# Fitting an antibody to a charged helical surface on a sulfurtransferase

A surface that mixes acidic, basic and nonpolar side chains poses an awkward chemical problem: a binder has to cover the greasy patches without stripping water from charges it cannot pair. The target here, a sulfurtransferase from Gammaproteobacteria, presents such a surface, mostly on helices. The binder is an antibody Fv.

Target sequence: MPAESRIETLQTDEEGFLLDPADWDRELAEEIARTENIEMTPDHWLVVDFVREYYEMRHSVPENRTLLRYLKERLGEEKATRKRLHALFPYGYGRQACKIAGMRKPRKLMLDV

Starting design: VH: QVQLQESGPGLVKPSETLSLTCTVSGFSVSEIYWHWVRQAPGKGLEWLGVIALSDETEYNTPFTSRLTISVDTSKNQFSLKLSSVTAADTAVYYCARYDVKYGWHWGQGTLVTVSS VL: EIVLTQSPDFQSVTPKEKVTITCRASQSVSYYLHWYQQKPDQSPKLLIKHATQLQSGIPSRFSGSGSGTDFTLTINSLEAEDAATYYCQQTQSFPWTFGQGTKLEIK

Modelled complex:
């Protein structure tokens, strides 16, 4: 018998963003990623982890430039591009990475293209 | 399981530089936001600062001219240097990391005494 | 910088009593206010995150309330093991700051 999905038992907003960030772990993140049609890779985890920790520190989504500086330091300049970010998160890292990171929906989510 | 351990000299002379290292185990090298906090004997907790990237730091206002936090990813360590110390810098120093699910992971703390 | 002022500084309390500790911020910190317990010679221990979120492994007699500038930590039935110093901390903006602490002792 299949186990009940954790996503189905957790409180989310209308768009599927987690209401209690304390419920999050990496297994839940992979479940959320599958609902976004994303298979998590090491590069996805670098972005998701950064976005989640940045939010805890700054209470906002990092600007593209800040995220690219982080990726440059970790992955090198060739992988630190807007094109690479869109390949990882086709509907935008601000939306998809924040959801996968188990964040509450940020106030300015849709401003970061 | 994340573990943080402070190390460094327990005694530092006035006007010299206090230097501590935090060794991290059980944690991915991709993690960021490494903190230092201190507590003077009988006093409250004082946040000193944080480092995210090698050139992205935030320091508490009294320490902006004296404090340097740095990371050595090859050794999985981060460090604190506090220059020009006085007796007021005598404290237990904690390194710390915030985990979104589990909250703060604190080191054991190390007492540093500033005395001649 | 955001100053956090706790009240009281010290309280001597009989077991099984309800204890209330307050934390007032000099400006709004939204819900980015956290409560810690520290026993002698120990690292601080997170009790409540984001004003109201009780952490795993913390007894249900602890609760937190408030938002903005006024926050409260409540211990509904004090036990002897709760003798400690309690701190609030804000993470709304750098520099992060702590309250001055509230020491609880058992009568």
């Amino acid at each position: 018998m299949p186990a009940e999905s954790r996503i189905e038992t957790l409180q989310t907003d209308e768009e599927g963003f987690l209401l209690d960030p304390a419920d999050w772990d990496r297994e839940l993140a992979e479940e959320i990623a599958r609902t976004e049609n994303i298979e998590m890779t090491p590069d996805h985890w670098l972005v998701v982890d950064f976005v989640r920790e940045y939010y805890e520190m700054r209470h906002s989504v990092p600007e593209n430039r800040t995220l690219l500086r982080y990726l440059k330091e970790r992955l090198g300049e060739e992988k630190a591009t807007r094109k690479r970010l869109h390949a990882l998160f086709p509907y935008g890292y601000g939306r998809q990475a924040c959801k996968i990171a188990g964040m509450r929906k940020p106030r300015k989510l849709m401003l970061d293209v | 399981q994340v573990q943080l351990q402070e190390s460094g000299p327990g005694l530092v002379k006035p006007s010299e530089t206090l230097s501590l290292t935090c060794t991290v185990s059980g944690f991915s090298v991709s993690e960021i936001y490494w903190h230092w906090v201190r507590q003077a004997p009988g006093k409250g907790l004082e946040w000193l600062g944080v480092i995210a990237l090698s050139d992205e730091t935030e320091y508490n206002t009294p320490f902006t001219s004296r404090l340097t936090i740095s990371v050595d990813t090859s050794k999985n360590q981060f460090s604190l240097k506090l220059s020009s110390v006085t007796a007021a810098d005598t404290a237990v120093y904690y390194c710390a990391r915030y985990d979104v699910k589990y909250g703060w992971h604190w080191g054991q703390g190390t007492l540093v005494t500033v005395s001649s | 910088e955001i100053v956090l002022t706790q009240s009281p500084d010290f309280q001597s309390v009989t077991p099984k009593e309800k204890v209330t500790i307050t934390c007032r911020a000099s400006q709004s910190v939204s819900y980015y206010l956290h409560w810690y317990q520290q026993k002698p010679d120990q690292s601080p221990k997170l009790l409540i995150k984001h004003a109201t979120q009780l952490q795993s492994g913390i007894p249900s007699r602890f609760s937190g309330s408030g938002s903005g500038t006024d926050f409260t930590l409540t211990i509904n039935s004090l036990e002897a093991e709760d003798a400690a110093t309690y701190y609030c901390q804000q993470t709304q903006s750098f520099p992060w700051t702590f309250g001055q602490g509230t020491k609880l002792e058992i009568k």

Every structure and outcome below comes from computation, and none has been checked by experiment. Binder residues carry H: or L: for the heavy or light chain, and target residues have no prefix. Numbering runs sequentially along each chain, without an antibody scheme. Each trial modifies the best design so far, called the parent.

## Trial 1: H:S54K/L:Q92H

H:Ser54, in CDR-H2, hydrogen-bonds to Glu73, while L:Gln92, in CDR-L3, makes a backbone hydrogen bond to His59. The binder with both substitutions is a predicted hit comparable to the parent, which stays.

H:Lys54 only grazes Glu73, and one salt bridge is traded for another elsewhere. L:His92 keeps the backbone bond, which plausibly depends little on the side chain.

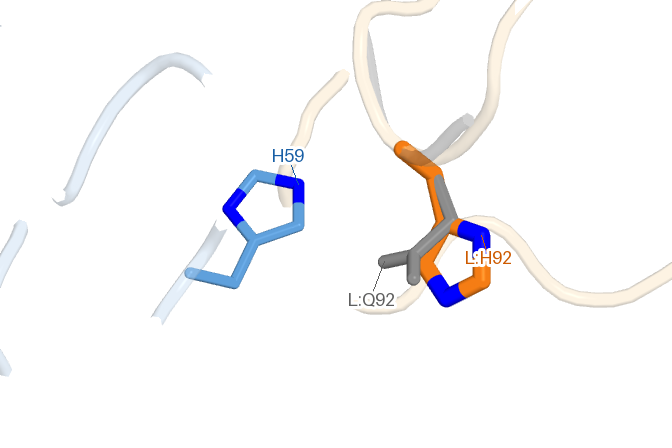
L:Q92H beside His59, with the old binder overlaid on the new pose, the old side chain gray, the new orange and target residues blue. In every panel, a dashed line is a polar contact in that particular model; the text follows the consensus of the predictions, so the two can differ.

## Trial 2: H:S54L/L:Y32N

H:Ser54 bonds to Glu73, and L:Tyr32, in CDR-L1, rests against His59. For this variant, predicted binding improves, and it becomes the parent.

The pose shifts, leaving H:Leu54 brushing Arg69 and Glu73, and L:Asn32 brushing His59. H:Glu31 gains a salt bridge to Arg74. These contacts do not clearly explain the gain, and this trial cannot separate the substitutions.

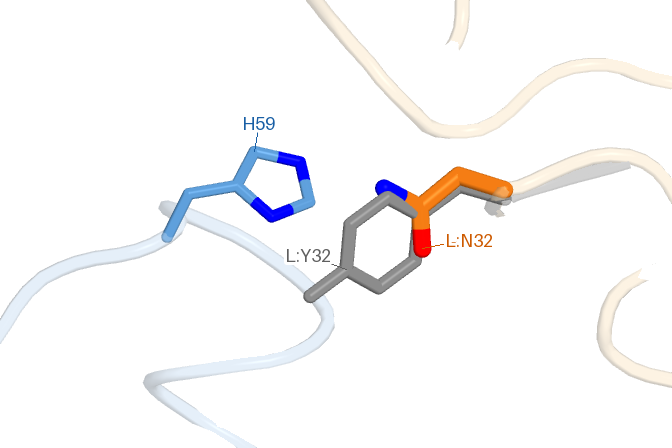
L:Y32N beside His59, with the old binder overlaid on the new pose.

## Trial 3: H:V100K

H:Val100, in CDR-H3, nestles against Trp24, Arg52 and Glu53. The lysine variant is modelled as a weaker binder than the parent.

H:Lys100 hardly reaches Arg52, and the salt bridge from H:Arg97 to Glu53 disappears. A long, positive side chain probably fits poorly beside an arginine.

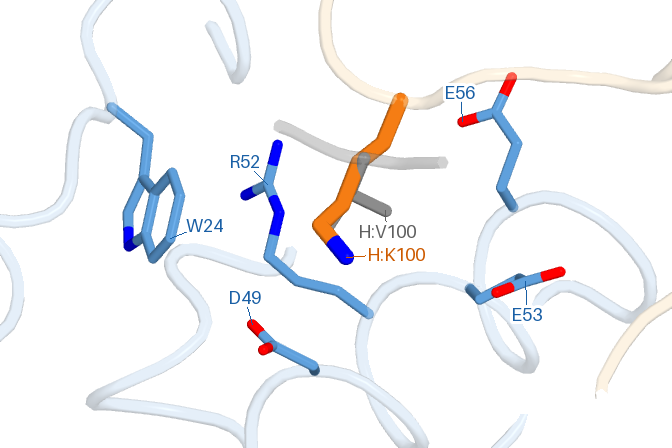
H:V100K among Trp24, Asp49, Arg52, Glu53 and Glu56.

## Trial 4: H:V100L

The same valine, touching Trp24, Arg52 and Glu53, becomes leucine. Under this variant, interaction with the target is predicted to be disfavoured.

H:Leu100 meets Asp49, Arg52 and Glu53 but leaves Trp24. Both side chains are nonpolar, so size or shape is the likely issue.

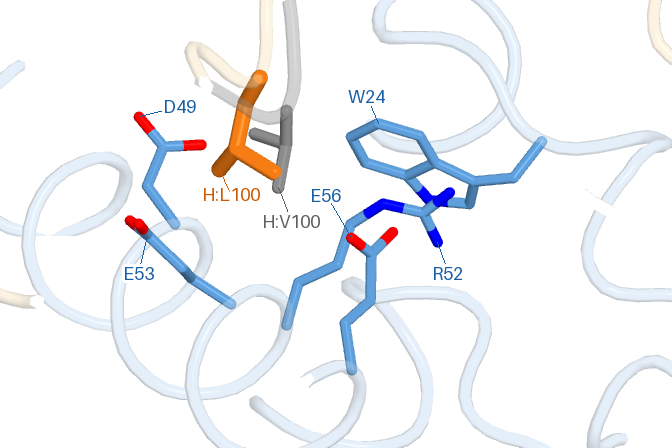
H:V100L among Trp24, Asp49, Arg52, Glu53 and Glu56.

## Trial 5: L:F94E

L:Phe94, in CDR-L3, only skims Met57 and Arg58 in this parent. Glutamate here seems to hurt predicted binding severely.

No reliable pose emerges, so there are no new contacts to inspect. The cost of desolvating a carboxylate near Met57 may outweigh any attraction to Arg58.

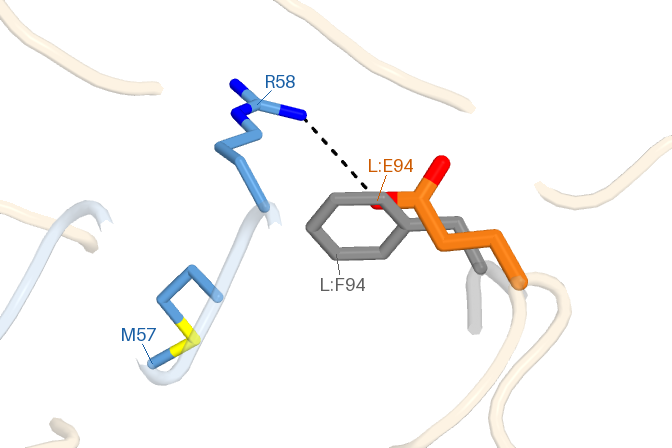
L:F94E with Met57 and Arg58.

## Trial 6: H:V100I

Isoleucine adds one carbon to H:Val100, which lies against Trp24, Arg52 and Glu53. Put simply, the binder is expected to stick less tightly.

H:Ile100 touches Trp24, Asp49 and Arg52 but gives up Glu53. Lysine, leucine and isoleucine are all larger than valine, which suggests limited room.

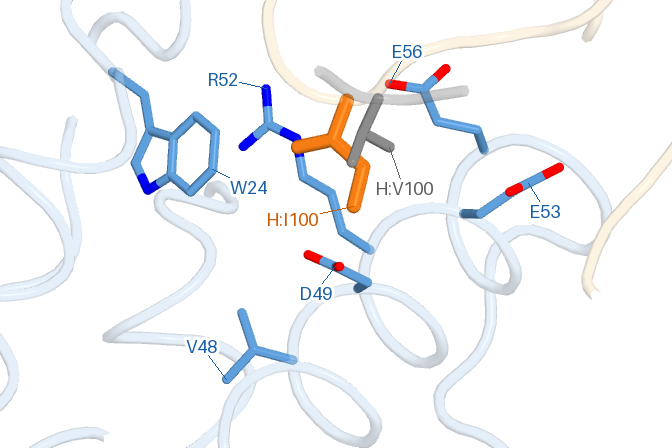
H:V100I among Trp24, Asp49, Arg52 and Glu53.

## Trial 7: L:W96L

L:Trp96, in CDR-L3, leans on Met57. The binder with leucine is a stronger predicted hit and becomes the parent.

L:Leu96 scarcely contacts Met57, but H:Tyr33 gains a hydrogen bond to Arg58, and H:Leu53 a backbone bond to Arg69. Removing the bulky ring may let the heavy chain settle more favourably.

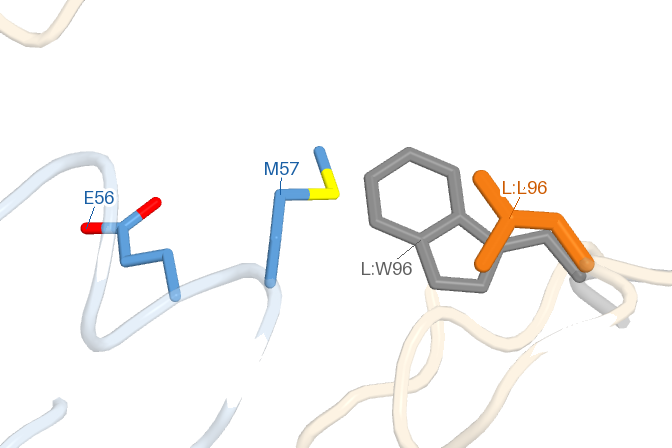
L:W96L with Glu56 and Met57.

## Trial 8: H:S28Q

H:Ser28, in CDR-H1, sits just within reach of Arg74. For the glutamine variant, computed binding deteriorates.

H:Gln28 engages Arg74 no more closely, while H:Glu31 packs against that arginine and loses its hydrogen bond to Tyr70. The longer side chain may disturb its loop without adding anything itself.

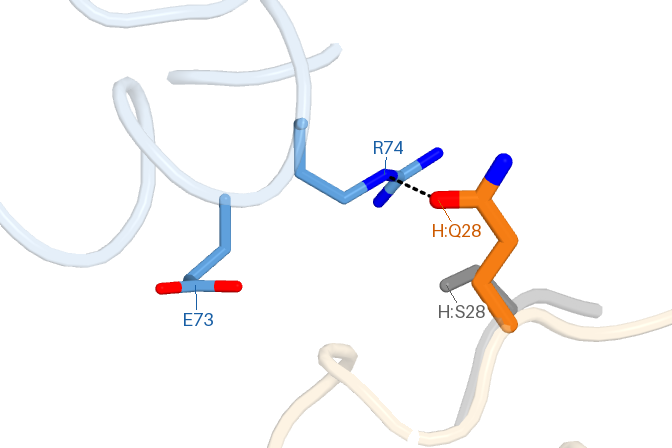
H:S28Q with Glu73 and Arg74.

## Trial 9: H:Y33F

H:Tyr33, in CDR-H1, lies on Met57 and hydrogen-bonds to Arg58. The phenylalanine variant is predicted to be a stronger binder and becomes the parent.

H:Phe33 packs against Glu53, Tyr54, Met57 and Arg58. Without a hydroxyl to accommodate, the ring probably seats more snugly, repaying the lost hydrogen bond.

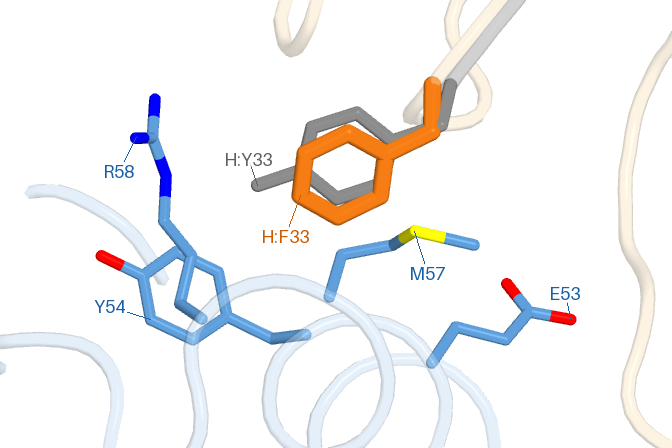
H:Y33F among Glu53, Tyr54, Met57 and Arg58.

## Trial 10: H:L54D

H:Leu54 now rests on Glu73. With aspartate there, interaction is predicted to be strongly disfavoured.

H:Asp54 merely brushes Arg69, and CDR-H1 loses contacts with Tyr70 and Arg74. Repulsion from Glu73 is a likely cause, one that serine, lysine and leucine all avoid.

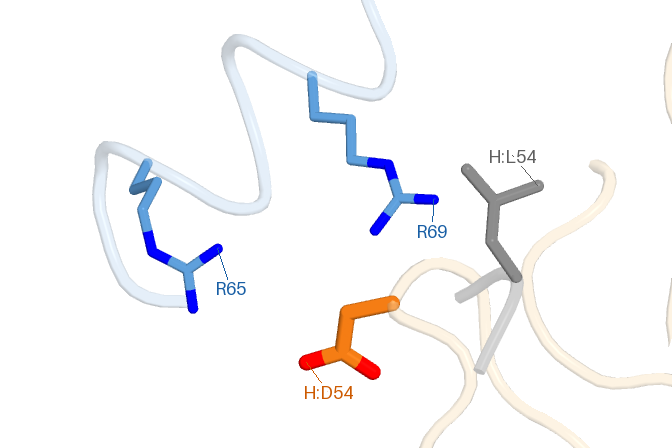
H:L54D with Arg65 and Arg69, the old binder overlaid on the new pose.

## Trial 11: H:E31Q

H:Glu31, in CDR-H1, forms a salt bridge with Arg74 and a hydrogen bond with Tyr70, but lies near the like-charged Glu53. Glutamine seems to hurt modelled binding.

H:Gln31 keeps the hydrogen bond and still touches Arg74, without the ion pair. That attraction apparently outweighs the repulsion from Glu53.

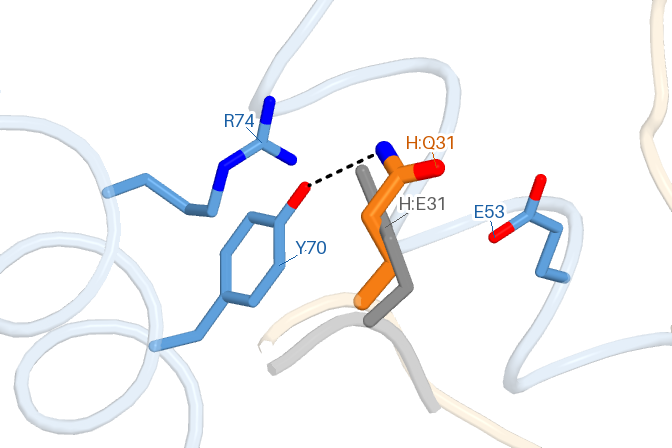
H:E31Q with Glu53, Tyr70 and Arg74.

## Trial 12: H:S28F/H:F33I

H:Ser28 contacts Arg74, and H:Phe33 sits among Glu53, Tyr54, Met57 and Arg58. In short, this pair is expected to make the binder stick far less tightly.

The complex cannot be placed with confidence. Losing the flat ring at H:33, crowding at H:28, or both could be responsible.

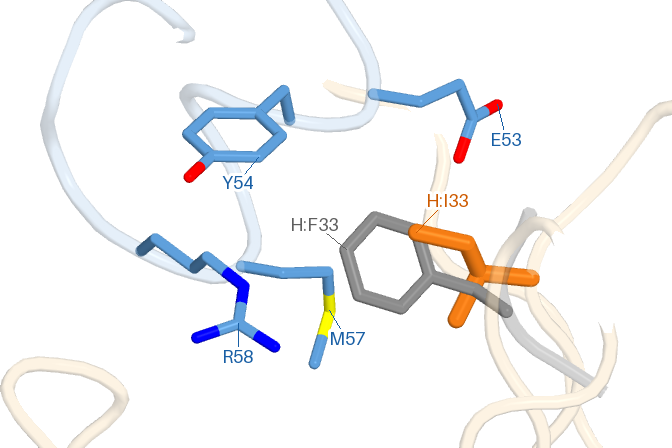
H:F33I with Glu53, Tyr54, Met57 and Arg58.

## Trial 13: H:L54W/H:R97Y

H:Leu54 touches Glu73, and H:Arg97, in CDR-H3, pairs with Glu53. The binder with both substitutions is a far weaker predicted hit than the parent.

No dependable pose results. Tyrosine cannot replace the salt bridge, and tryptophan may be too bulky, but neither effect is isolated.

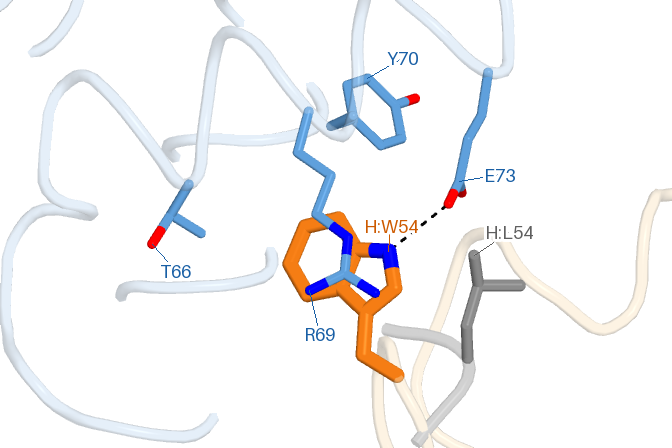
H:L54W with Thr66, Arg69, Tyr70 and Glu73.

## Trial 14: H:I32N/H:Y98R

H:Ile32, in CDR-H1, packs against Phe50, Glu53 and Tyr54. H:Tyr98, in CDR-H3, covers Glu56 and Met57 and hydrogen-bonds to the former. For this variant, predicted binding deteriorates sharply.

Its placement is too uncertain to assign contacts. Both substitutions put more polar groups where the parent packs closely, and either could undermine the interface.

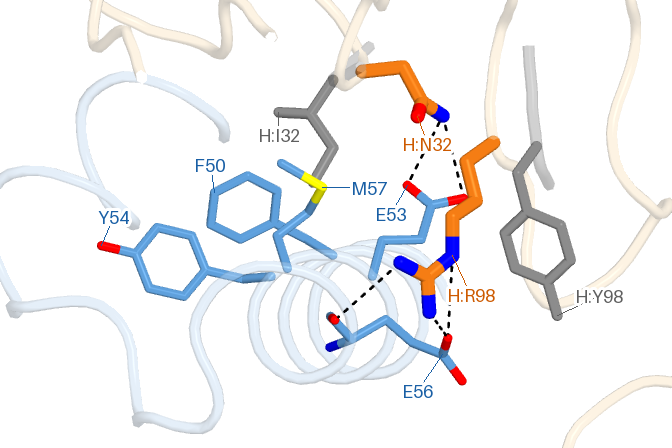
H:I32N and H:Y98R with Phe50, Glu53, Tyr54, Glu56 and Met57.

## Trial 15: H:Y98F/H:K101Y

H:Tyr98 bonds to Glu56 and covers Met57, while H:Lys101, also in CDR-H3, lies against the like-charged Arg26. This variant is about level with the parent in computed binding and is not carried forward.

H:Phe98 keeps the packing without the hydrogen bond. H:Tyr101 touches Trp24 and hydrogen-bonds to Arg26 and Asp49, but H:Val100 loses its backbone bond to Glu53. Gains and losses may cancel.

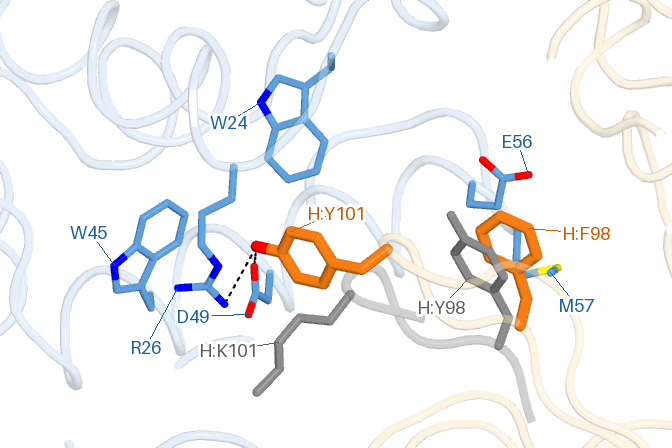
H:Y98F and H:K101Y with Trp24, Arg26, Asp49, Glu56 and Met57.

## Trial 16: H:S30N/H:D99R

H:Ser30, in CDR-H1, lightly contacts Tyr70, Glu73 and Arg74. H:Asp99, in CDR-H3, sits near the like-charged Glu53. Under this variant, interaction is predicted to be heavily disfavoured.

No convincing pose is found, and the parent's contacts do not explain why. The aspartate might support its loop's shape, but either substitution could be at fault.

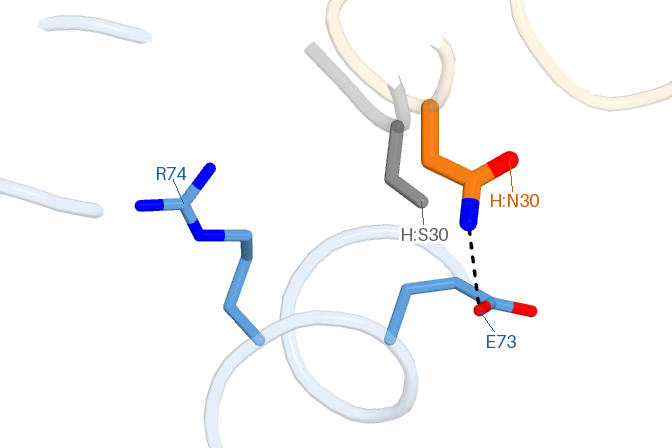
H:S30N with Glu73 and Arg74.

## Trial 17: H:V100K/L:N32L

H:Val100 now touches Trp24, Arg26, Asp49, Arg52 and Glu53, with a backbone bond to the last. L:Asn32 grazes His59. Together, the substitutions seem to hurt predicted binding badly.

There is no trustworthy pose. H:V100K alone is unfavourable in trial 3, so it probably contributes, while the leucine's share is unknown.

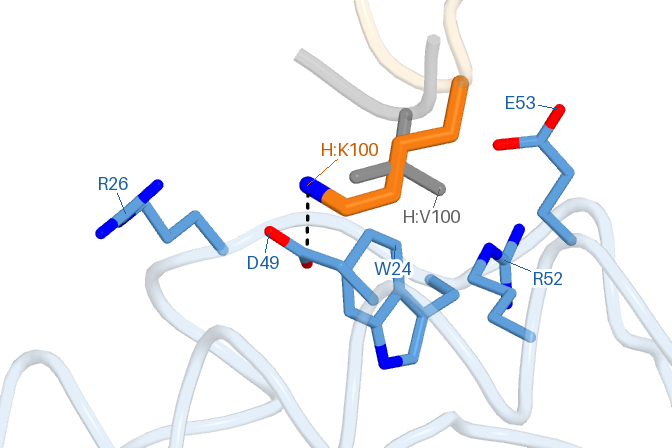
H:V100K with Trp24, Arg26, Asp49, Arg52 and Glu53.

## Trial 18: L:N32Y

L:Asn32, in marginal contact with His59, reverts to tyrosine. Put simply, the binder is expected to stick about as before, and the parent stays.

L:Tyr32 packs against His59 and hydrogen-bonds to it, while H:Tyr98 loses its bond to Glu56. The even result hints that H:S54L drives the gain in trial 2, although the surrounding sequence now differs.

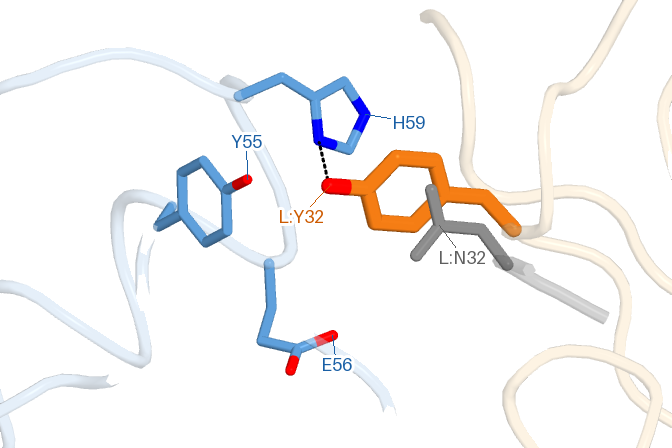
L:N32Y with Tyr55, Glu56 and His59.

## The resulting design

The best design is that of trial 9. It carries H:Y33F/H:S54L/L:Y32N/L:W96L and ranks far above the start in predicted binding, with moderate confidence in its modelled interface.

Final design: VH: QVQLQESGPGLVKPSETLSLTCTVSGFSVSEIFWHWVRQAPGKGLEWLGVIALLDETEYNTPFTSRLTISVDTSKNQFSLKLSSVTAADTAVYYCARYDVKYGWHWGQGTLVTVSS VL: EIVLTQSPDFQSVTPKEKVTITCRASQSVSYNLHWYQQKPDQSPKLLIKHATQLQSGIPSRFSGSGSGTDFTLTINSLEAEDAATYYCQQTQSFPLTFGQGTKLEIK

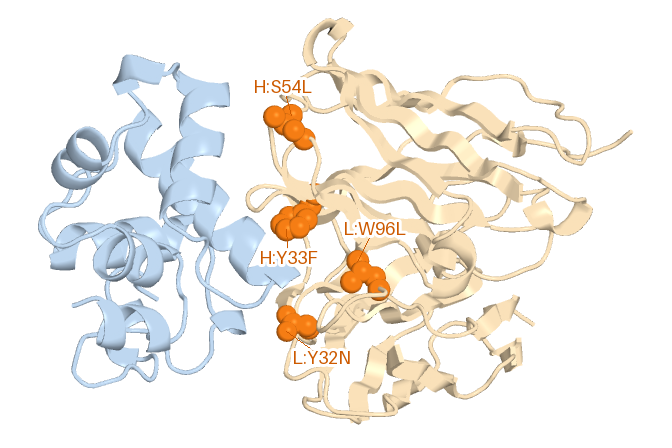
The final complex, with the target pale blue, the binder pale orange and side chains that differ from the start as orange spheres.

## What this target wants

The predictions favour a nonpolar centre over Phe50, Tyr54 and Met57: isoleucine at H:32, phenylalanine at H:33 and an aromatic ring at H:98, though H:32 and H:98 are varied only in paired substitutions. Fit appears to matter more than bulk, since leucine outranks tryptophan at L:96 and valine outranks each larger residue tried at H:100.

Around that centre, the favoured model pairs charges: H:Glu31 with Arg74, H:Arg97 with Glu53, H:Asp55 and H:Glu56 with Arg69, and H:Glu58 with Arg58. Leucine suits H:54, and L:Thr91 and L:Gln92 hold His59 through backbone hydrogen bonds.

The predictions argue against acidic residues at H:54 or L:94, neutralizing H:Glu31, and enlarging H:Ser28 or H:Val100. They also caution against judging a substitution by its own contacts, because a local gain can come with losses elsewhere in the interface.